Reading a binding surface: an antibody Fv against a DUF5679 domain-containing protein

Let's begin with the surface the antibody covers. It is a patch of strands with loops beside them, mixing greasy and aromatic side chains with glycines and a good number of lysines and arginines. A binder here meets exposed strand backbone, oily spots and positive charge all at once. The target is a DUF5679 domain-containing protein, and the binder is an antibody Fv, with a heavy chain, HC, and a light chain, LC. Every structure and every binding outcome I describe comes from a predictive model, and no assay stands behind any of it. Residues are numbered sequentially along each chain, not by an antibody scheme.

Target: MNEPTPSGPAPTQPSPVMGYCVKCREKRTMKDAKEVTMPGKGGERRAMKGVCEKCGTGMYRILGKK
Starting binder, HC and LC: VH: QVQLQESGPGLVKPSETLSLTCTVSGGSSDDGVYYVGWIRQPPGKGLEWIGSIFSVGEIFYNPSLKSRVTISVDTSKNQFSLKMNSMTAADTAVYYCARGRLPFIEGIITLGNLEFDYWGQGTLVTVSS VL: QSALTQPPSVSGAPGQRVAISCTGSSANIGAGNYVHWYQQLPRTAPKLLIYGNNKRPSGVPDRFSGSQSGTSASLVITGLQPEDEADYFCQSDDDSDNALVFGTGTKVTVL

The two are predicted to dock like this:
Amino acid sequence: MNEPTPSGPAPTQPSPVMGYCVKCREKRTMKDAKEVTMPGKGGERRAMKGVCEKCGTGMYRILGKK
Amino acid sequence: QVQLQESGPGLVKPSETLSLTCTVSGGSSDDGVYYVGWIRQPPGKGLEWIGSIFSVGEIFYNPSLKSRVTISVDTSKNQFSLKMNSMTAADTAVYYCARGRLPFIEGIITLGNLEFDYWGQGTLVTVSS
Amino acid sequence: QSALTQPPSVSGAPGQRVAISCTGSSANIGAGNYVHWYQQLPRTAPKLLIYGNNKRPSGVPDRFSGSQSGTSASLVITGLQPEDEADYFCQSDDDSDNALVFGTGTKVTVL
């Protein structure tokens, strides 16, 4: 009678946010990544905002569009 | 063909506030982001970066000027503003606005190493009593 | 904020090679930040000449080239032409104060 109920989305994702760091000239993990919304021409955009793990350069990963 | 045009007063009294506007026209609007910088050049001298603003509102200032500079944008008009308080004779310069595209590689925008690929004609601002 | 150091002037005859140094520090060029170069013809706005150390925008002749090594960068003009007489400025980021810095500028004179 006690079925496990499907839980909601996982609270954290294990995959690091990766991106090309122009200063390091290679792919790096984004440190301190957090989801933000940004204004844009078509309304709000979703993005991950953080910094390069190695050099601290600011980075955004745009979500939902490439 | 992106075009930039500075506008504002050419003469400012000492201690007063400079207010300039840069209107960006032409070029494509896209999912990448761009930035506008303000750069000044005293007559016969070199270039000094004042600050930059991203089309989405983030702003970076020259630390030596930050206490008296405000940069803003009206994205509906592609219009960028510079205000600089407490003007002195040392602030007499040609003021440029300039635009660049942020590096946008594989869905990542990097906020550094900014080049300016389009410049306005510049506007001379003289600070004189 | 600090500036990148450039020689005040260099000169060459038409057809010759000139080089302009841009000397920075471990906080800017030496921190791996790119160097960009601008040409400013008399009484005009600067124009982008070289970006990302060594890349030319469309319309810039291949006689202009850039390089970077250590804490310094160089702009080389080969086949110098009279229309190259202008001021040249380098640019990089400075990590110590999160600022954008320009070089002190170099006047190129064509003899």

In the starting model, the third heavy-chain loop lies along the target's strands. HC G107, I109 and L111 make backbone-to-backbone hydrogen bonds with the target's I62, Y60 and G58. Around them, HC F104 packs against I62, HC E106 forms a salt bridge with K27, and HC E58 forms another with K49. On the light chain, Y34 touches V22 and R25, while D95 pairs with K23. This design is our first running best.

The first variant carries two replacements, HC I109V and LC N33T. Annotation: probably a worse binder, so the running best stays. HC I109 packs on the target's I62 as well as bonding to Y60 through its backbone, and LC N33 sits near K23 without a firm contact. The variant's predicted pose is too uncertain to read new contacts. Valine is slightly smaller than isoleucine and may fill the space less well, but the two replacements can't be separated.

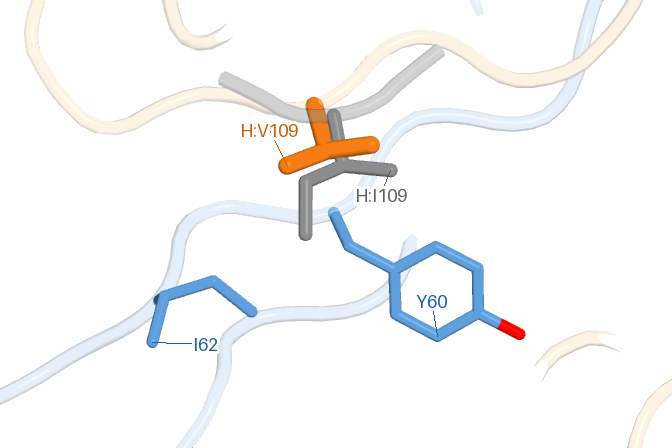
HC I109V beside the target's Y60 and I62, with the old side chain in gray, the new one in orange and the target's residues in blue. In every panel, a dashed line is a polar contact in that particular model; the text follows the consensus of the predictions, so the two can differ.

Now HC D30T together with HC I109R. The predicted binding outcome, with the running best as the point of comparison, is a loss, and neither replacement is kept. HC D30 only skirts the target's R45, whereas I109 rests on I62. Again the model settles on no reliable pose. Arginine puts a charge where a greasy side chain met a greasy partner, which is a plausible problem, though D30T may share the blame.

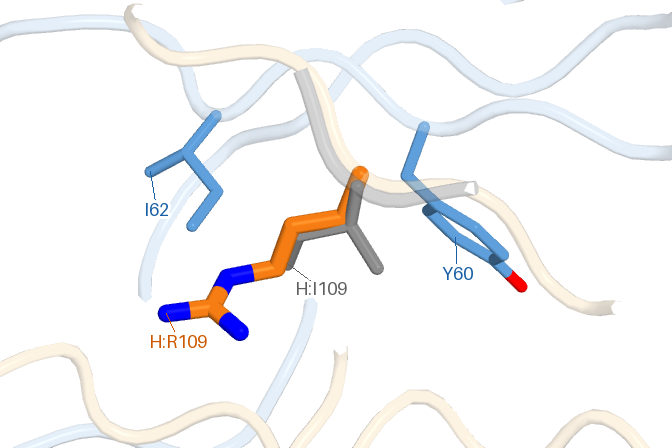
HC I109R close up, with the target's Y60 and I62.

The next pair is HC F104P and HC E106Y. When these are modeled, the complex is predicted to be destabilized, and the running best is unchanged. Before the change, F104 packs on the target's I62 and E106 holds a salt bridge with K27. Afterward, the placement is too unsure to list contacts. Proline gives up an aromatic ring and tyrosine gives up a negative charge, so either loss could matter.

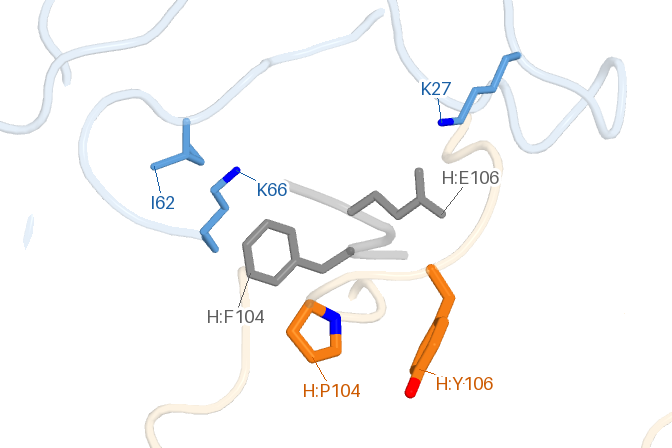
HC E106Y and HC F104P, with the variant laid onto the earlier design's pose, near the target's K27, I62 and K66.

Here is HC E106L by itself. Against the running best, this variant is predicted to lose on affinity, so glutamate stays. E106 is the residue paired with the target's K27. Leucine has no charge to offer that lysine, which probably contributes in this background. The variant's own contacts can't be trusted, so we don't see what leucine does instead.

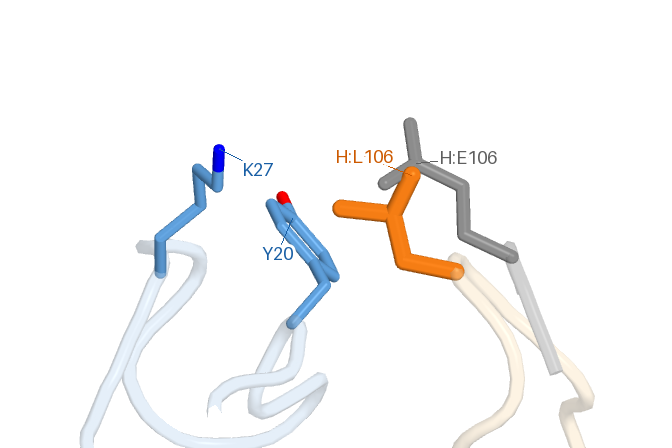
HC E106L close up, with the target's Y20 and K27.

Back to the middle of the loop, with HC I109N alone. Annotation: probably a worse binder, and isoleucine is retained. I109 combines a backbone hydrogen bond to the target's Y60 with packing on I62. Asparagine is polar, so it is likely a poorer partner for I62. The model finds no dependable pose for the variant, so the fate of the backbone bond is unknown.

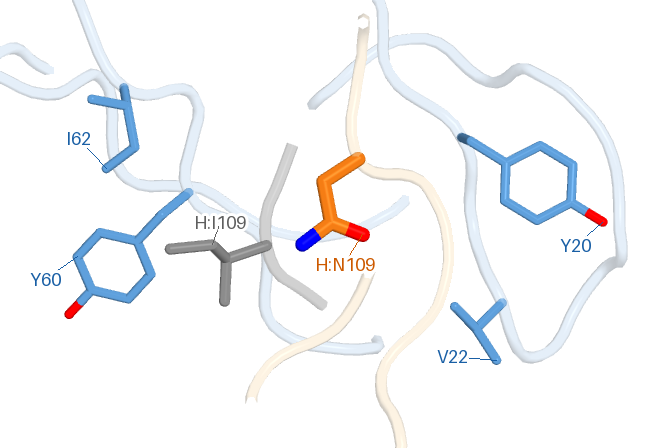
HC I109N, with the variant laid onto the earlier design's pose, near the target's Y20, V22, Y60 and I62.

One position earlier sits HC I108T. The predicted binding outcome, measured against the running best, is a large gain, and this variant becomes the new running best. Isoleucine packs on the target's G19 and R61. Threonine packs on G19, Y20 and M59, and its side chain hydrogen-bonds to the backbone of Y20. Nearby, HC E106 now packs on Y20, and the T110 side chain bonds to the backbone of V22. Threonine's mix of polar and greasy character plausibly suits this strand, at least in this background.

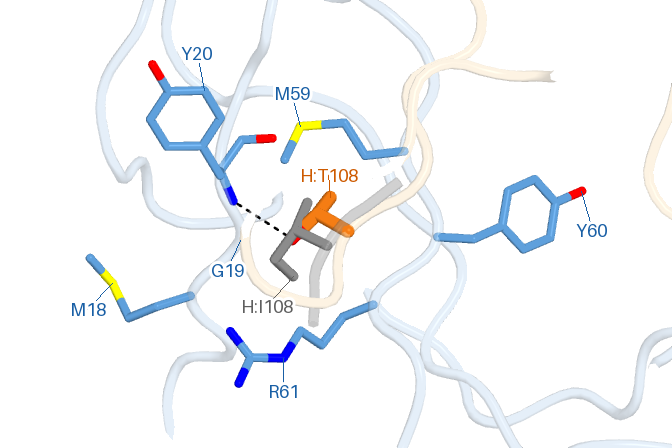
HC I108T close up, with the target's M18, G19, Y20, M59, Y60 and R61.

With T108 in place, consider HC L111A. When it is modeled, the complex is predicted to be strongly destabilized, so leucine stays. L111 has a backbone hydrogen bond with the target's G58 and packs on G58 and Y60. Alanine keeps the backbone bond and the G58 contact but no longer reaches Y60. HC F54 moves onto Y60, apparently without making up the difference. The lost greasy bulk is the likely reason, and here only one residue has changed.

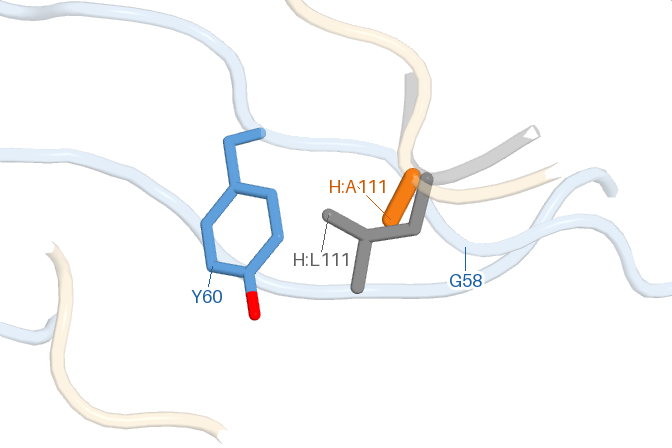
HC L111A close up, with the target's G58 and Y60.

The same position goes the other way in size with HC L111W, joined by LC Y34Q. Against the running best, this variant is predicted to lose heavily on affinity, and both replacements are dropped. Tryptophan keeps the backbone bond with the target's G58 and adds one to T57, but loses the packing on Y60. On the light chain, tyrosine's packing on V22 and R25 vanishes, and glutamine finds no lasting contact. HC F54 gains Y60 and HC V56 gains P39, while HC T110 loses its bond to V22 and its packing on T57. Tryptophan's bulk may crowd the loop, but the pair hides each share.

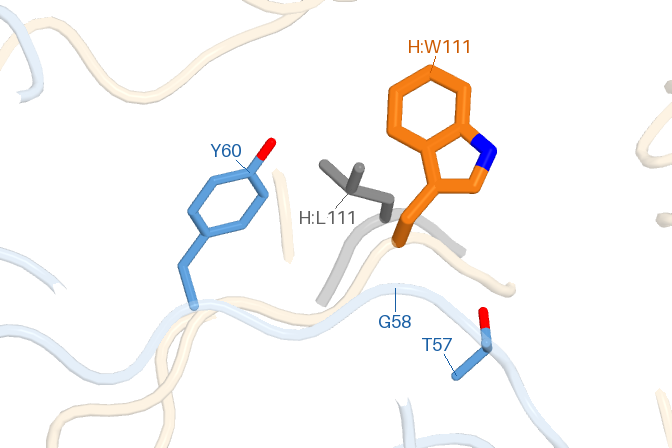
HC L111W close up, with the target's T57, G58 and Y60.

Now HC T110N with HC G112Y. Annotation: probably a better binder, and both replacements carry forward. The T110 side chain bonds to the target backbone at Y20 and V22 and packs on V22 and T57. Asparagine keeps both bonds and the V22 packing, but gives up T57. G112 lies near K23 and T57 with little real contact, while tyrosine packs on V22, K23 and T57. The added aromatic surface is a reasonable explanation, though the pair shares the credit.

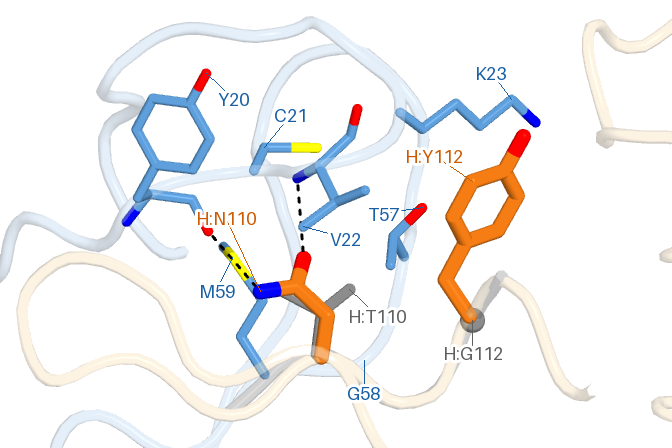
HC T110N and HC G112Y close up, with the target's Y20, C21, V22, K23, T57, G58 and M59.

HC G107Q and HC I109P come together. The predicted binding outcome, relative to the running best, is a large loss, so neither is kept. G107 bonds backbone to backbone with the target's I62. I109 does the same with Y60, and its side chain packs on M38 and I62. No trustworthy pose emerges for the variant. Proline restricts the backbone and limits its hydrogen bonding, a likely handicap in this stretch, but glutamine's part remains open.

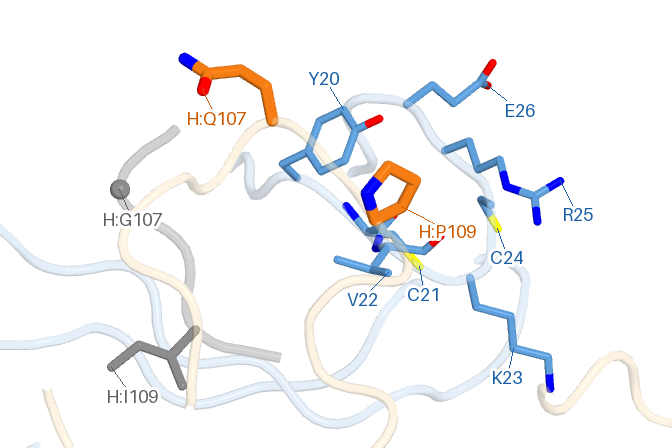
HC I109P and HC G107Q, with the variant laid onto the earlier design's pose, near the target's Y20, C21, V22, K23, C24, R25 and E26.

HC T108I restores the original isoleucine in the newer background. When it is modeled, the complex is predicted to be essentially unaffected, and the running best keeps threonine. Isoleucine packs on the target's G19, M59 and R61. It loses the side-chain hydrogen bond to Y20's backbone, and HC E106 loses its packing on Y20. Greasy contact may be compensating for the missing polar one. So threonine's earlier advantage seems to depend on its surroundings.

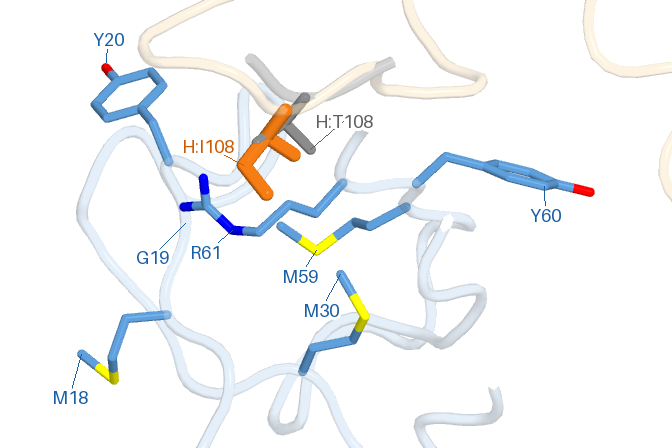
HC T108I close up, with the target's M18, G19, Y20, M30, M59, Y60 and R61.

Next, HC G107A and HC Y112P. Against the running best, this variant is predicted to lose by a wide margin, and both are set aside. G107 supplies a backbone bond to the target's I62, and Y112 packs on V22, K23 and T57. The variant's pose is unresolved. Proline removes tyrosine's aromatic surface, which may hurt, but alanine at 107 is an equally live suspect.

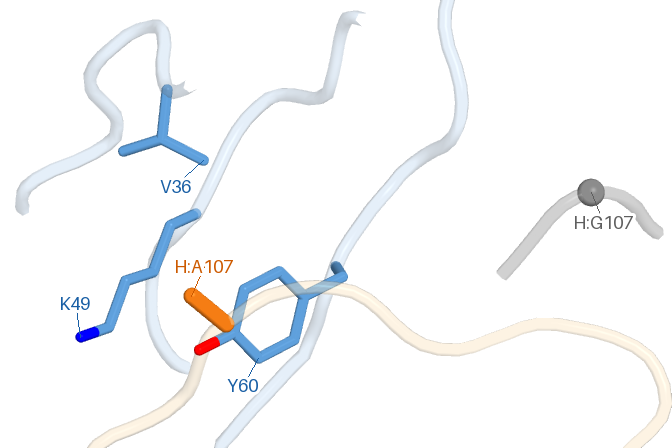
HC G107A, with the variant laid onto the earlier design's pose, near the target's V36, K49 and Y60.

Moving away from that loop, take HC V33P with LC Y34D. Annotation: probably a better binder, and both replacements enter the running best. HC position 33 has no lasting target contact before or after. LC Y34 hydrogen-bonds to the target's R25 and packs on it, yet aspartate makes no steady contact at all. The contacts therefore don't explain the predicted gain. A negative charge near a positive part of the target might help at a distance, but that is only a possibility.

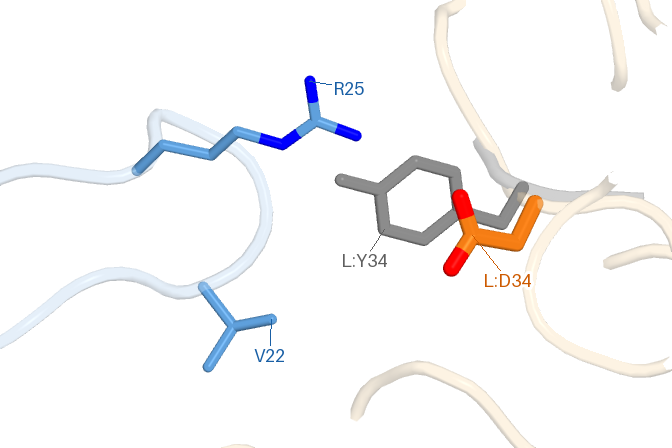
LC Y34D close up, with the target's V22 and R25.

HC E106L returns, this time with HC Y112W. The predicted binding outcome against the running best is a wash, so glutamate and tyrosine remain. Leucine keeps the packing on the target's Y20 but loses the salt bridge with K27. Tryptophan packs on V22, K23 and T57, just as tyrosine does. Both are large aromatics, which may be why position 112 tolerates the swap. Whether tryptophan offsets a cost at 106 can't be told from the pair.

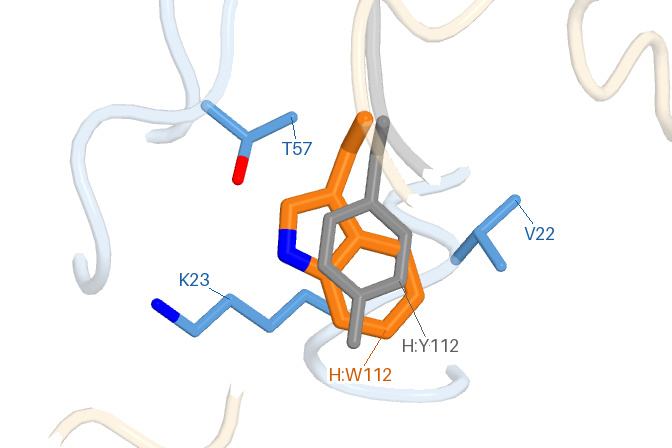
HC Y112W close up, with the target's V22, K23 and T57.

Now two asparagines become aspartates, HC N110D and LC N33D. When they are modeled, the complex is predicted to be strongly destabilized, and both asparagines stay. HC N110's side chain bonds to the target backbone at Y20 and V22, and LC N33 bonds to K23. The new arrangement is too uncertain to interpret. Aspartate is close to asparagine in size but trades a neutral amide for a charge, which may upset that bonding. Which site matters more is unknown.

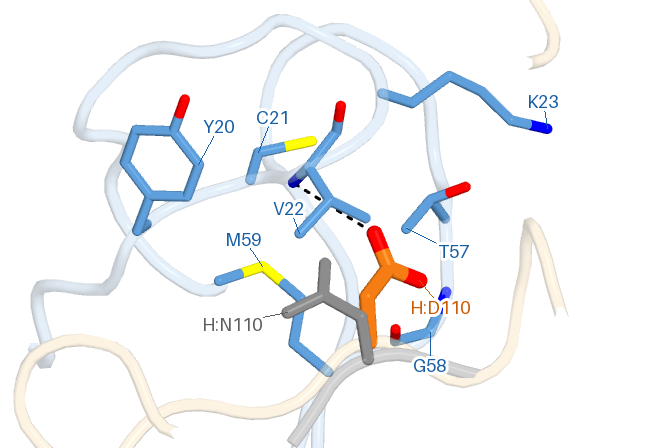
HC N110D close up, with the target's Y20, C21, V22, K23, T57, G58 and M59.

HC S29K is paired with HC F104A. Against the running best, this variant is predicted to lose badly on affinity, so neither replacement is kept. Position 29 merely grazes the target's K41 in both versions. F104 packs on I62, while alanine has no lasting contact. HC V56 also leaves Y60, P103 leaves V22, and E106 loses its salt bridge with K27. New packing by F54 on Y60 and E58 on K49 doesn't appear to compensate. Losing the aromatic ring at 104 is a likely factor, though S29K remains entangled with it.

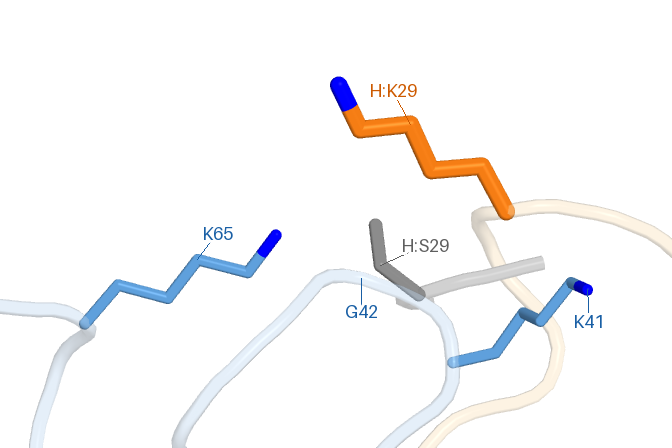
HC S29K, with the old binder laid onto the new pose, near the target's K41, G42 and K65.

HC L111W appears again, now with HC Y112T. Annotation: probably a worse binder, and the running best holds. Tryptophan retains the backbone bond with the target's G58 and packs on K49, G58 and Y60, more than leucine manages here. Threonine still touches K23 and T57 but loses V22. The smaller, non-aromatic side chain at 112 may be costly, yet tryptophan's extra contacts clearly don't guarantee a predicted gain.

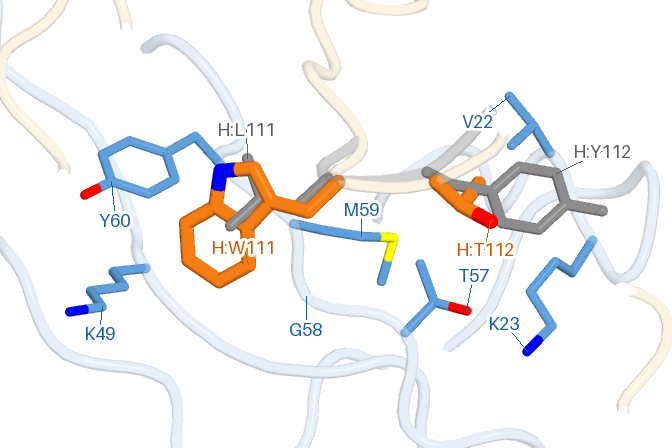
HC L111W and HC Y112T close up, with the target's V22, K23, K49, T57, G58, M59 and Y60.

On the light chain, LC G32R is combined with LC L100E. The predicted binding outcome, with the running best as reference, is a gain, and both replacements are adopted. G32 barely meets the target's K23, whereas arginine's side chain packs on K23 and hydrogen-bonds to its backbone. Position 100 has no steady contact either way. HC P103 loses V22 and HC L111 loses G58 packing. Arginine's reach probably helps, even beside a like-charged lysine, but L100E can't be ruled out as a contributor.

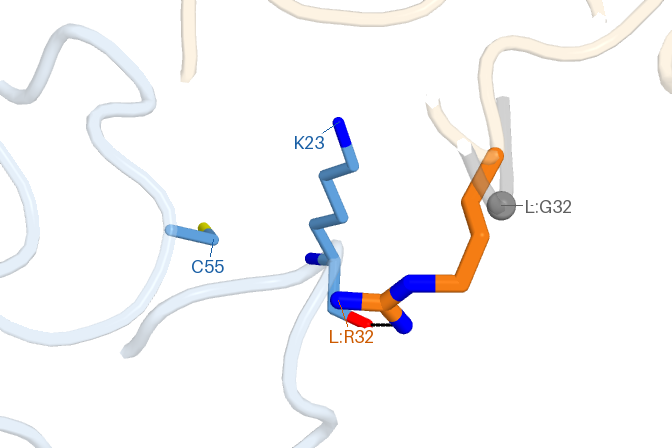
LC G32R close up, with the target's K23 and C55.

That variant is the overall best. It carries HC V33P, I108T, T110N and G112Y, with LC G32R, Y34D and L100E, and it is predicted to bind far better than the starting design.

Final binder, HC and LC: VH: QVQLQESGPGLVKPSETLSLTCTVSGGSSDDGPYYVGWIRQPPGKGLEWIGSIFSVGEIFYNPSLKSRVTISVDTSKNQFSLKMNSMTAADTAVYYCARGRLPFIEGTINLYNLEFDYWGQGTLVTVSS VL: QSALTQPPSVSGAPGQRVAISCTGSSANIGARNDVHWYQQLPRTAPKLLIYGNNKRPSGVPDRFSGSQSGTSASLVITGLQPEDEADYFCQSDDDSDNAEVFGTGTKVTVL

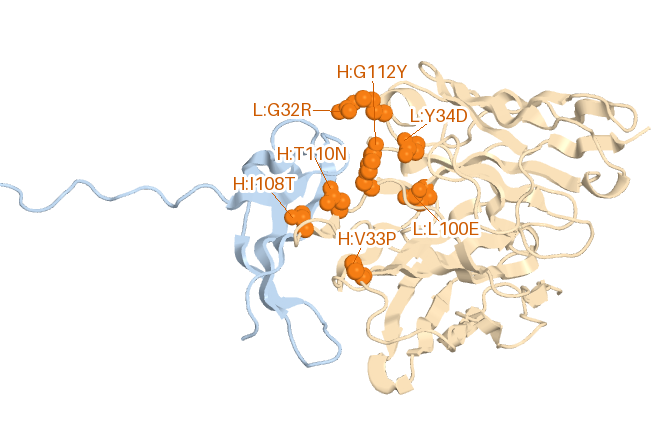
The whole final complex, with the target in pale blue, the binder in pale orange, and the side chains that differ from the start as orange spheres.

So what does this target want from a binder? The predictions favor a heavy-chain loop that keeps its backbone bonds to G58, Y60 and I62 while its side chains suit their neighbors.

At HC 109, keep isoleucine. Asparagine loses on its own, and valine, arginine and proline all lose in pairs. At HC 111, keep leucine: alanine alone is much worse, and tryptophan sits in two losing pairs. At HC 104, an aromatic facing I62 looks valuable, since proline and alanine both appear in losing pairs. Glycine at HC 107 is the cautious choice, although alanine and glutamine were never tested there alone.

At HC 110, favor a neutral polar side chain that bonds to the backbone of Y20 and V22, and be wary of aspartate. At HC 112, favor a large aromatic; threonine and proline come with losses, again in pairs. HC 108 accepts threonine or isoleucine in the later background, though threonine is much better in the original one. Glutamate at HC 106 is a sensible default, but its value varies: leucine loses alone early on and ties later beside tryptophan.

On the light chain, K23 is the anchor. Arginine at 32, asparagine at 33 and aspartate at 95 all engage it in the final model, though 95 was never varied. Aspartate at 34 belongs to a favorable pair without a visible contact to explain it. HC E58, also never varied, pairs with K49 and is worth preserving.

Above all, avoid trimming the greasy contacts, putting proline into the strand-facing loop, or judging a replacement by its number of contacts alone.